Side-chain replacements in a minibinder against a Prauserella muralis protein

The target is a peptidoglycan binding-like domain-containing protein from Prauserella muralis, possibly represented here by a single domain. Its site spans helices and loops and combines aromatic and polar side chains with several basic ones.

Target sequence: MAPGTASAYNSYTGAAYVKDSWSTSSAEGVVNLNTNDQSGATCLWQAILWADGAWIADKGRRFYQSDIDGIFGWDSHQATRSWQNRHGLSVDGSAGKYSWARAERQLTYWSGGGDTARTYYRGKKPNGADTGRGFWLTRDSQGRWSFDEPGTGRNIYASYETSTKKSRCL

Starting minibinder, 83 residues: QLSEYDRMDQGADFFESLPEESRASIVRLFREYRRERERNSSYSRSSFEDLLRRRWSSIRSSSISDSDLELLAALGEALLQLQ

Structure prediction before any mutation:
């Protein structure tokens, strides 16, 4: 990686967006404290943490809608660790290919009109029961994922590009 | 047998069912647990269960079942391990 360049891409494929299947040999790219940490991809990962009710150890609470801001900070790190722990993954606080692949198993596929299909991320407890939380996603004709931000309904592309906007999800 | 992951999650559900002031009090006890473990590595989950039991009447007027108390202690232990 060149000096001064964030990992604004999936390091396995070069894709600028969360794209196609999350569980293939191409594997989805990394979001963590130091990688793609101010991006729409981080915003998507945070929506997953919220949907699954991931616990933030230092705060003694689950991930809230208000924590979905596209900034992968310490709260996201801790919630990712608790999320990984419940799924028997390496507990490193870095959402990489194994974390994305596991999250993909909670997508419910819907048939739709047009060139894209609606998909729903259904939040689950460790025992497989629904949390009652979830959010809609769309994959466009180029395979790029976007999703409806919980609470606002605003559609957000899961770009790896570093954002400087107040809401890094944009 | 319930997995450790399920017990933590059930503990979190119980915790969230409590009034805000009770939750705030319990968060202070989670922090106390962490401090005691840092000071004394022999401070156990059982020690924390005893603390919760001793302090429960100041948290809520209703009693707590042994199973709910154990779930809170499991949550507290899990939070230590995940930090």
């Amino acid at each position: 990686m060149a000096p001064g360049t964030a990992s604004a891409y999936n390091s396995y494929t070069g894709a600028a967006y969360v794209k196609d299947s999350w569980s293939t040999s191409s594997a989805e790219g990394v979001v963590n404290l130091n990688t793609n940490d101010q991006s729409g991809a981080t915003c998507l990962w945070q929506a997953i943490l919220w949907a699954d009710g991931a616990w933030i150890a230092d705060k003694g609470r689950r991930f809230y809608q208000s924590d979905i801001d596209g900034i992968f900070g310490w709260d996201s790190h801790q919630a990712t660790r608790s999320w990984q722990n419940r799924h028997g993954l390496s507990v490193d606080g870095s959402a990489g290919k194994y974390s994305w692949a596991r999250a993909e198993r909670q997508l419910t596929y819907w048939s739709g009109g047009g060139d894209t299909a609606r998909t729903y991320y259904r939040g689950k407890k460790p025992n497989g029961a629904d949390t009652g939380r979830g959010f809609w996603l769309t994959r466009d004709s180029q395979g790029r994922w976007s999703f409806d931000e919980p609470g606002t309904g605003r559609n957000i592309y899961a770009s790896y590009e570093t954002s400087t906007k107040k809401s890094r999800c944009l | 047998q319930l997995s450790e992951y399920d017990r933590m999650d059930q503990g979190a559900d119980f915790f969230e069912s409590l009034p805000e002031e009770s939750r705030a009090s319990i968060v202070r006890l989670f922090r106390e647990y962490r401090r005691e473990r840092e000071r004394n590595s022999s401070y156990s989950r059982s020690s924390f269960e005893d603390l919760l039991r001793r302090r429960w009447s100041s948290i809520r007027s209703s009693s707590i079942s042994d199973s709910d108390l154990e779930l809170l202690a499991a949550l507290g232990e899990a939070l230590l391990q995940l930090q």

All structures and binding outcomes here are computed, not measured.

In the starting design, binder Met8, Ala12 and Phe15 of helix 1 join Leu75 and Leu79 of helix 4 around target Trp55. Binder Asp9, Asp13 and Glu16 form salt bridges with target Arg62. Each variant is built on and compared with the template, the best design up to that point. Replacements always refer to the binder.

D6Y/R34K changes an aspartate lying against target Asn127 and a helix 2 arginine that forms a salt bridge with target Asp58. The variant is predicted to be deleterious. It cannot be placed reliably on the target, so its contacts are unknown. Tyrosine may be too bulky there, or lysine may reproduce the arginine's pairing poorly.

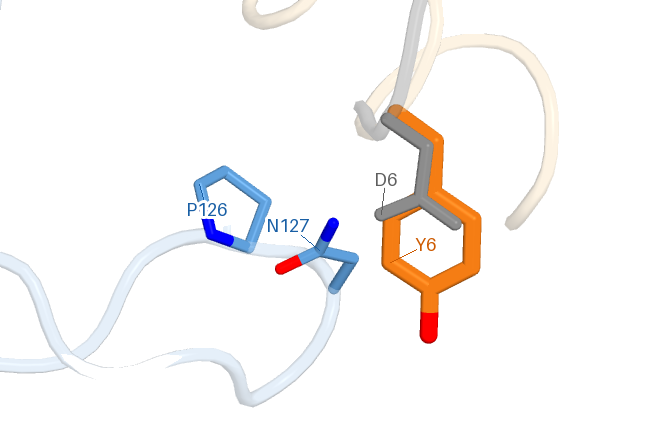
D6Y near target Pro126 and Asn127, with the old side chain gray, the new one orange and target residues blue. Each close-up shows one of several predicted models, with close polar atoms joined by dashes; the discussion ignores those that don't recur across predictions.

Y5N/M8Q replaces a tyrosine that touches target Asn85 and Arg86, hydrogen bonding to the Asn85 backbone, and a methionine resting on target Trp55. This pair is predicted to be deleterious, and no dependable binding geometry emerges. Two polar amides plausibly offer too little nonpolar surface for this face of helix 1.

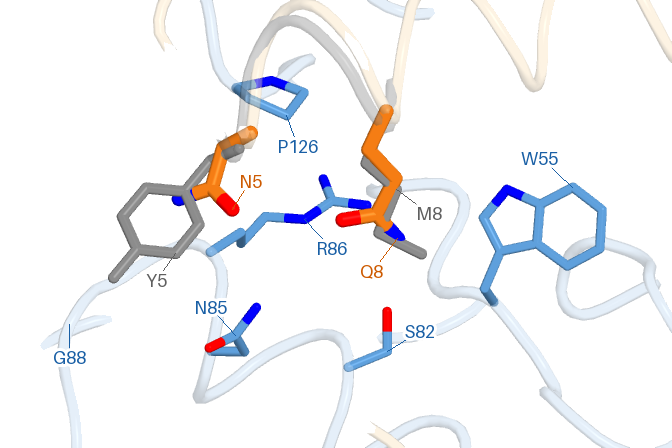
Y5N/M8Q with target Trp55, Asn85, Arg86 and Pro126.

In D6E/Q83E, the aspartate beside target Asn127 is lengthened, and the terminal glutamine, which only grazes target Ala57 and Asp58, becomes acidic. The result is predicted to be deleterious. The binder's placement is uncertain, leaving repulsion between its Glu83 and target Asp58 as one conjecture.

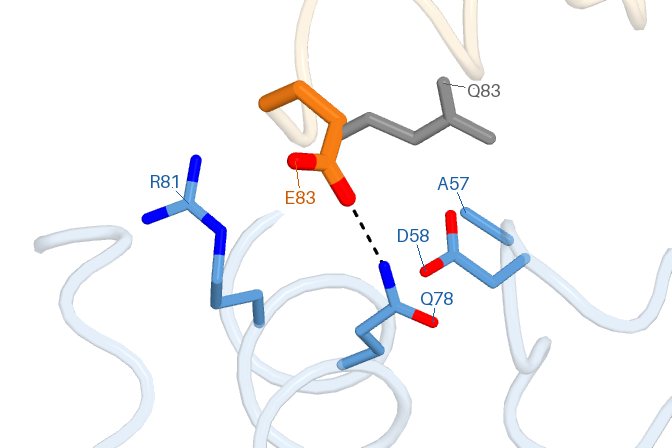
Q83E with target Ala57, Asp58, Gln78 and Arg81.

L79Y/Q83W puts aromatic rings in place of the leucine touching target Trp55 and Ala57 and the same lightly engaged glutamine. The combination is predicted to be neutral, and the template is retained. Without a reliable model of the complex, two harmless replacements cannot be told from two that cancel.

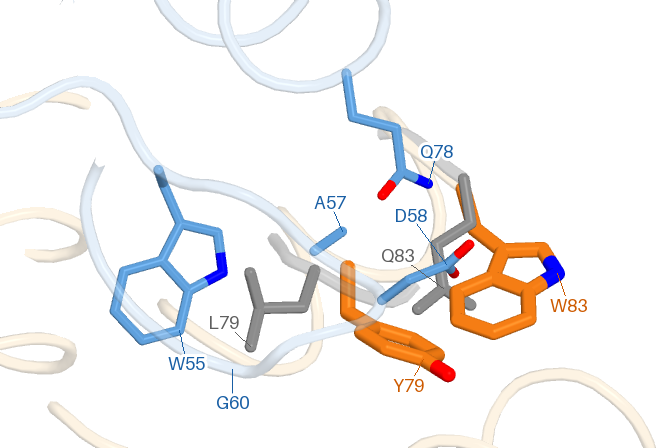
L79Y/Q83W with target Trp55, Ala57, Asp58, Gly60 and Gln78.

S61P/Q81H alters a loop serine with no persistent target contact and a helix 4 glutamine that brushes target Arg81. Predicted to be beneficial, this variant becomes the template. Binder His81 makes a hydrogen bond through its backbone to target Arg81, while binder Pro61 stays out of the interface. Better seating of the helix end or a stiffer loop could account for the gain.

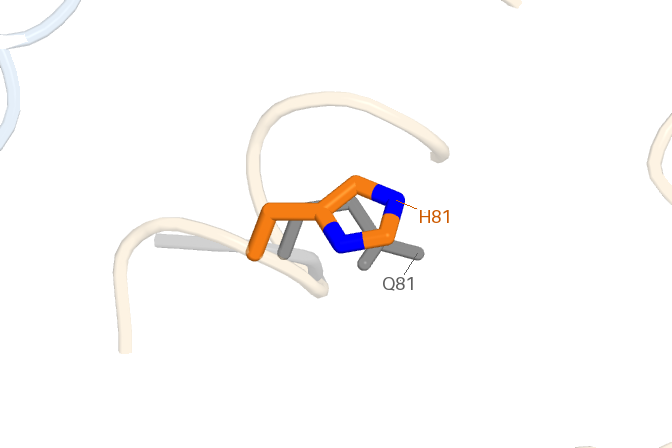
Q81H, with no target residue near enough to be drawn.

D6E/L51F again lengthens the aspartate next to target Asn127, and enlarges a helix 3 leucine that does not engage the target. The effect is predicted to be strongly deleterious, with no well-defined complex. Glu6 now appears in two unfavorable variants, although phenylalanine could also disturb the binder's own packing.

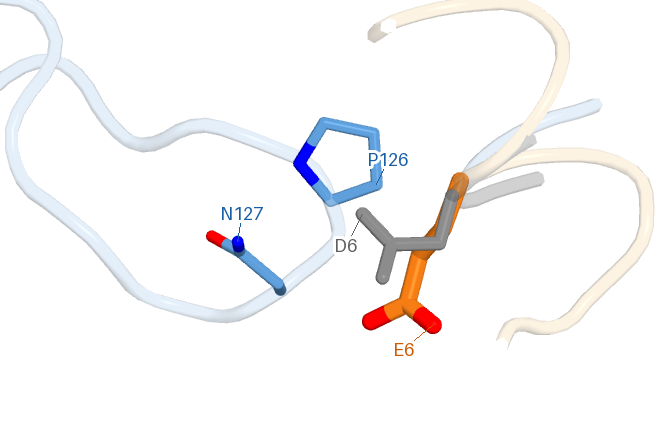
D6E beside target Pro126 and Asn127.

A78F/L79Y enlarges neighbors in helix 4, an alanine with no lasting target contact and the leucine against target Trp55 and Ala57. Together they are predicted to be strongly deleterious, and the binding geometry is unresolved. Since L79Y was earlier part of a neutral pair, suspicion falls more on Phe78, or on crowding between the adjacent rings.

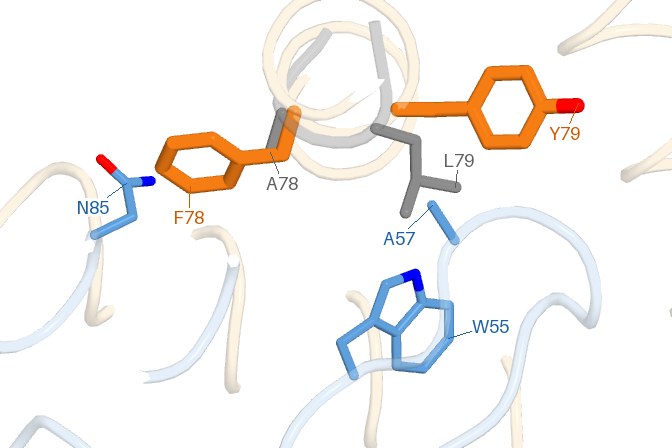
A78F/L79Y with target Trp55, Ala57 and Asn85.

S22Q/S25E replaces two helix 2 serines, neither in regular contact with the target. The variant is predicted to be neutral and is not carried forward. The new side chains also find no steady partner, consistent with positions that tolerate polar residues outside the interface.

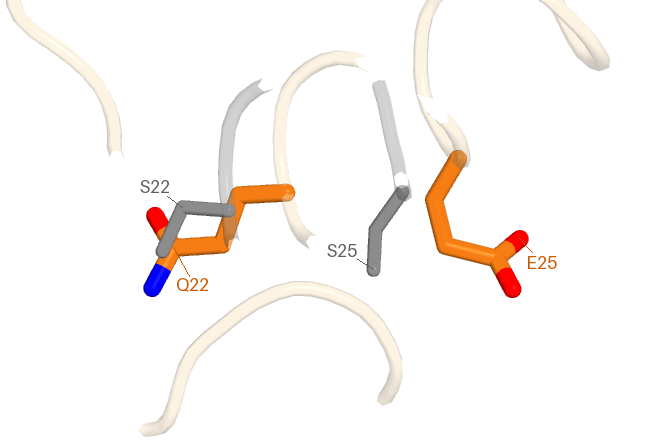
S22Q/S25E, with no target residue close enough to show.

R45E/A78F reverses a charge in helix 3 and again introduces phenylalanine into helix 4, where neither original residue contacts the target consistently. This variant is predicted to be strongly deleterious and yields no trustworthy complex. Two large losses now share Phe78, suggesting that this binder position has little room, though neither isolates it.

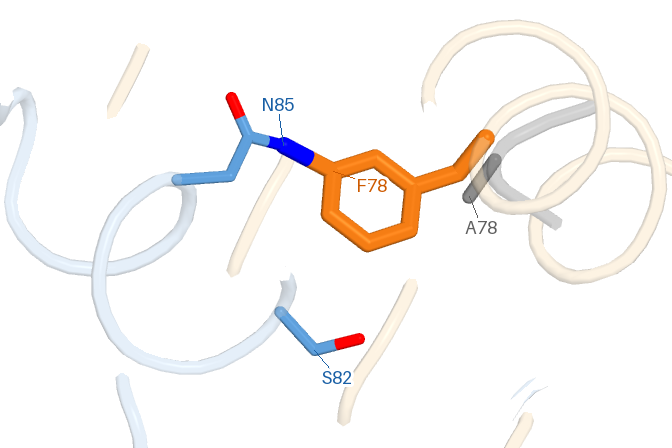
A78F near target Ser82 and Asn85.

F15L/L82A shrinks the phenylalanine on target Trp55 and the leucine lying against target Ser82 and Asn85. The pair is predicted to be deleterious. New contacts cannot be assigned with confidence, but a loss of nonpolar surface from both interface helices is a reasonable explanation.

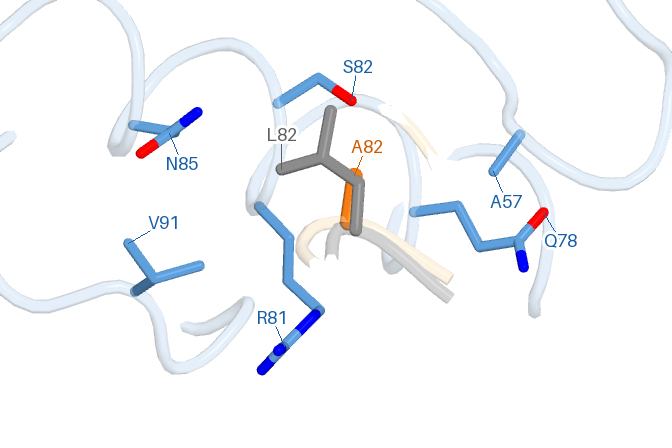
L82A with target Arg81, Ser82, Asn85 and Val91.

R31P/L79G replaces a helix 2 arginine, without a stable target partner in this template, and the leucine covering target Trp55 and Ala57. The outcome is predicted to be strongly deleterious, and the binder's position is uncertain. Proline and glycine both tend to destabilize helices, so damage to the fold may compound the loss of the leucine.

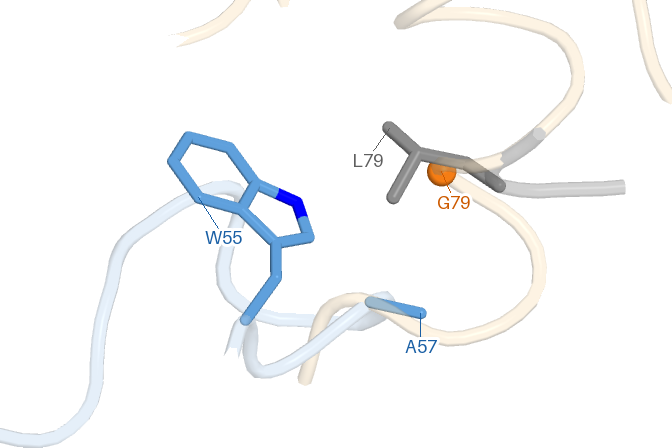
L79G near target Trp55 and Ala57, with the variant superimposed on the template's pose.

Q10R/F15M changes two helix 1 residues, a glutamine without sustained target contact and the phenylalanine on target Trp55. The variant is predicted to be strongly beneficial and becomes the template. Binder Met15 touches both Trp55 and Gly60 of the target, whereas binder Arg10 has no steady partner. Binder Asp6 gains a hydrogen bond to target Asn127, Asp9 a salt bridge to target Lys125, and Glu16 contact with target Arg61. Meanwhile binder Tyr5 stops packing against target Asn85 and Arg86, and Met8 leaves target Trp55. Flexible, unbranched methionine may let the helix settle differently, though an indirect contribution from Arg10 cannot be excluded.

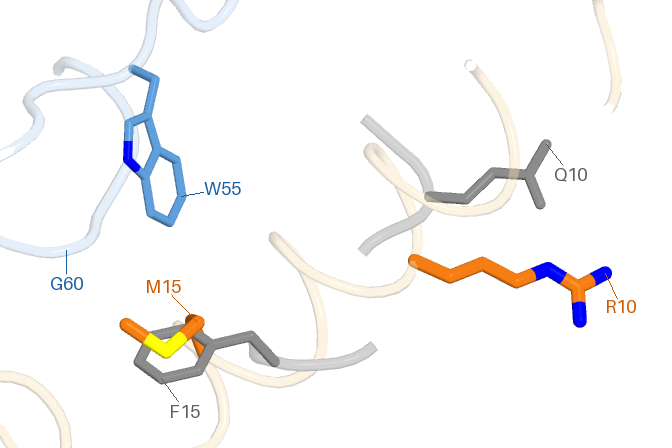
Q10R/F15M with target Trp55 and Gly60.

R23Q/L82E removes an arginine that hydrogen bonds to the backbone of target Lys59 while lying near the like-charged target Arg61. It also puts an acid in place of the leucine on target Ser82 and Asn85. These replacements are predicted to be strongly deleterious, with no reliable arrangement of the two chains. The cost of partly burying a carboxylate, perhaps with loss of the hydrogen bond, may outweigh any relief of repulsion.

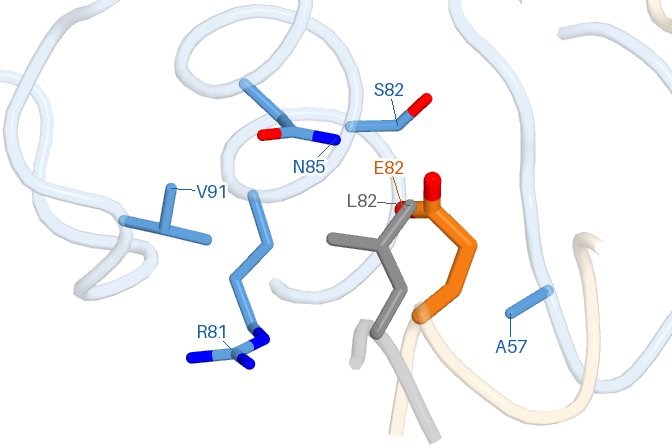
L82E with target Ala57, Arg81, Ser82, Asn85 and Val91.

M15A/H81Q truncates the methionine on target Trp55 and Gly60 and reverts the histidine, which in this template hydrogen bonds to target Arg81 and Asn85. The change is predicted to be strongly deleterious. Neither new residue keeps a steady target contact. Despite some new packing elsewhere, binder Asp9 loses target Lys125, and Glu16 loses its contacts with target Arg61 and the Arg62 backbone. This suggests that Met15, His81 or both contributed to the earlier gains.

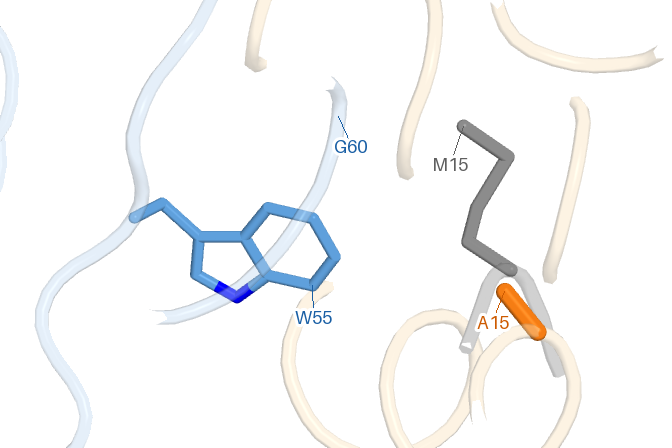
M15A with target Trp55 and Gly60.

A12D/L82I places a charge at the alanine on target Trp55 and swaps the leucine on target Ser82 and Asn85 for its isomer. The variant is predicted to be deleterious. Yet binder Asp12 retains Trp55 and adds a salt bridge to target Arg62, while Ile82 adds packing and a backbone hydrogen bond with target Arg81. The contacts do not explain the loss. Desolvating an acid beside tryptophan, or the lower helix propensity of both residues, might.

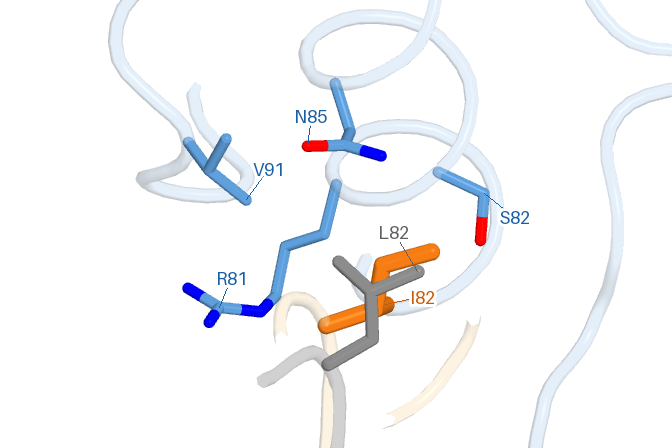
L82I with target Arg81, Ser82, Asn85 and Val91.

V27I/L82G enlarges a helix 2 valine touching target Asp58 and removes the side chain that meets target Ser82 and Asn85. This combination is predicted to be strongly deleterious. Binder Ile27 shifts to target Lys59 and Gly60, and Gly82 only skims target Arg81 and Val91. Losing the leucine is a likely cause, since every variant that replaces it fares worse.

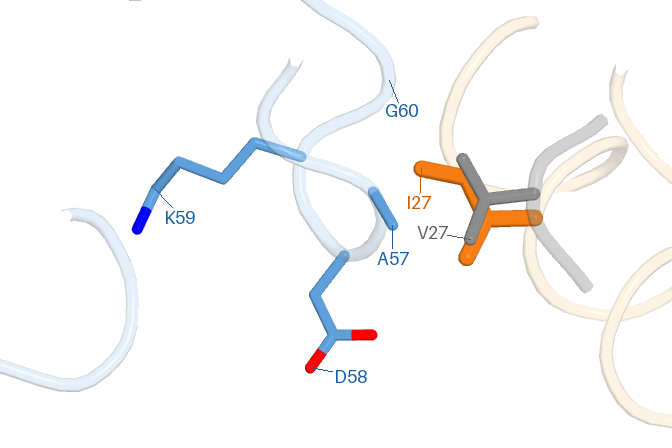
V27I with target Ala57, Asp58, Lys59 and Gly60.

E16D/L75F shortens a glutamate that lies along target Arg61 and Arg62, holding the latter by a salt bridge and a bond to its backbone, and enlarges a leucine on target Trp55. The pair is predicted to be strongly deleterious. Binder Asp16 keeps only the salt bridge, and Phe75 still touches Trp55. Among other shifts, binder Met15 loses target Gly60 and Asp9 loses target Lys125, while Tyr5 returns to target Asn85 and Arg86. Aspartate probably lacks the necessary reach, though the larger ring may also displace the binder.

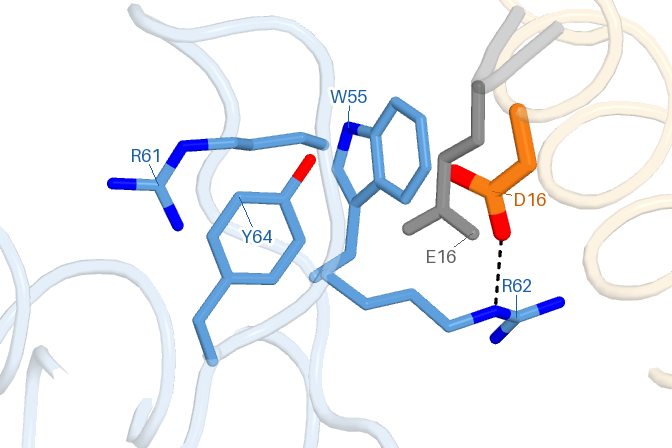
E16D with target Trp55, Arg61, Arg62 and Tyr64.

Y5L/L79Y replaces the tyrosine now resting on target Pro126 and the leucine on target Trp55. It is predicted to be beneficial, and both replacements are kept. Binder Leu5 lies against target Arg86, and Tyr79 contacts target Ala57 and Asp58, hydrogen bonding to the latter. Binder Asp9 trades its bridge to target Lys125 for contact with Pro126, Ala12 reaches target Arg62, and Asp6 loses its bond to target Asn127. Tyrosine plausibly suits this edge by combining a packing surface with a hydroxyl. However, L79Y also occurs in a neutral and a strongly deleterious pair, so the gain may depend on Leu5 or on the altered template.

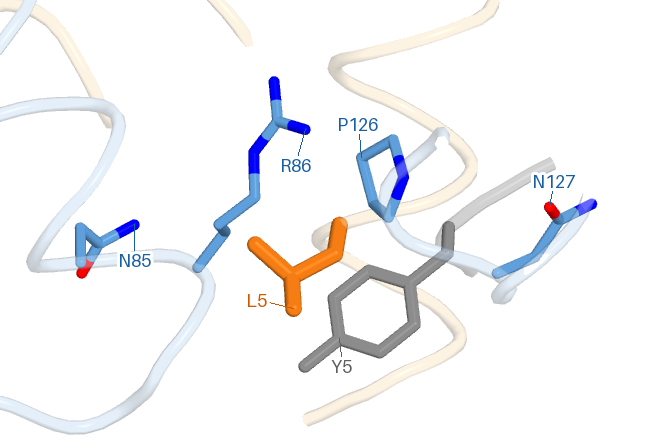
Y5L with target Asn85, Arg86, Pro126 and Asn127.

The best design overall carries Y5L/Q10R/F15M/S61P/L79Y/Q81H. It is predicted to bind far better than the starting design, and its interface is modelled with confidence.

Final sequence: QLSELDRMDRGADFMESLPEESRASIVRLFREYRRERERNSSYSRSSFEDLLRRRWSSIRPSSISDSDLELLAALGEAYLHLQ

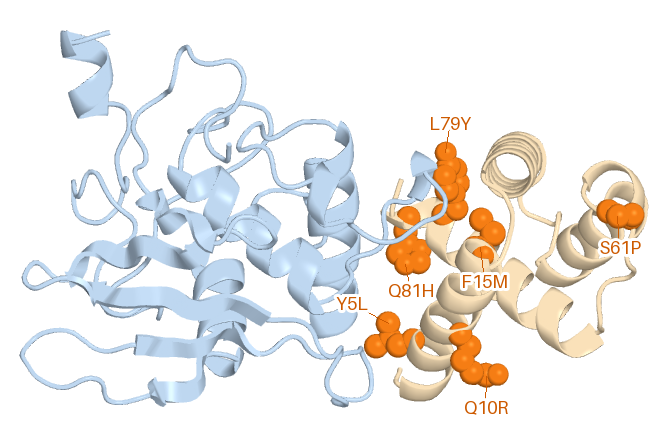
The final complex, with the target pale blue, the binder pale orange and side chains that differ from the start as orange spheres.

The predictions favor a binder that surrounds target Trp55 with nonpolar side chains, with a small alanine at position 12, a flexible methionine at 15 and leucine at 75. Acidic residues at binder positions 9, 13 and 16 engage target Arg62, with the length of glutamate apparently preferred at 16. Target Asp58 is met by packing from binder Val27, a salt bridge from Arg31 and a hydrogen bond from Tyr79. Along the target helix bearing Arg81, Ser82, Asn85 and Arg86, the favored design places leucines at binder positions 5 and 82 and makes backbone hydrogen bonds from binder His81 and Leu82.

The predictions disfavor variants that shrink, charge or rebranch binder Leu82, put leucine or alanine at 15, add an acid at 12, enlarge Asp6 or Ala78, or introduce proline or glycine into helices. Because all replacements come in pairs, these preferences at individual positions remain inferences.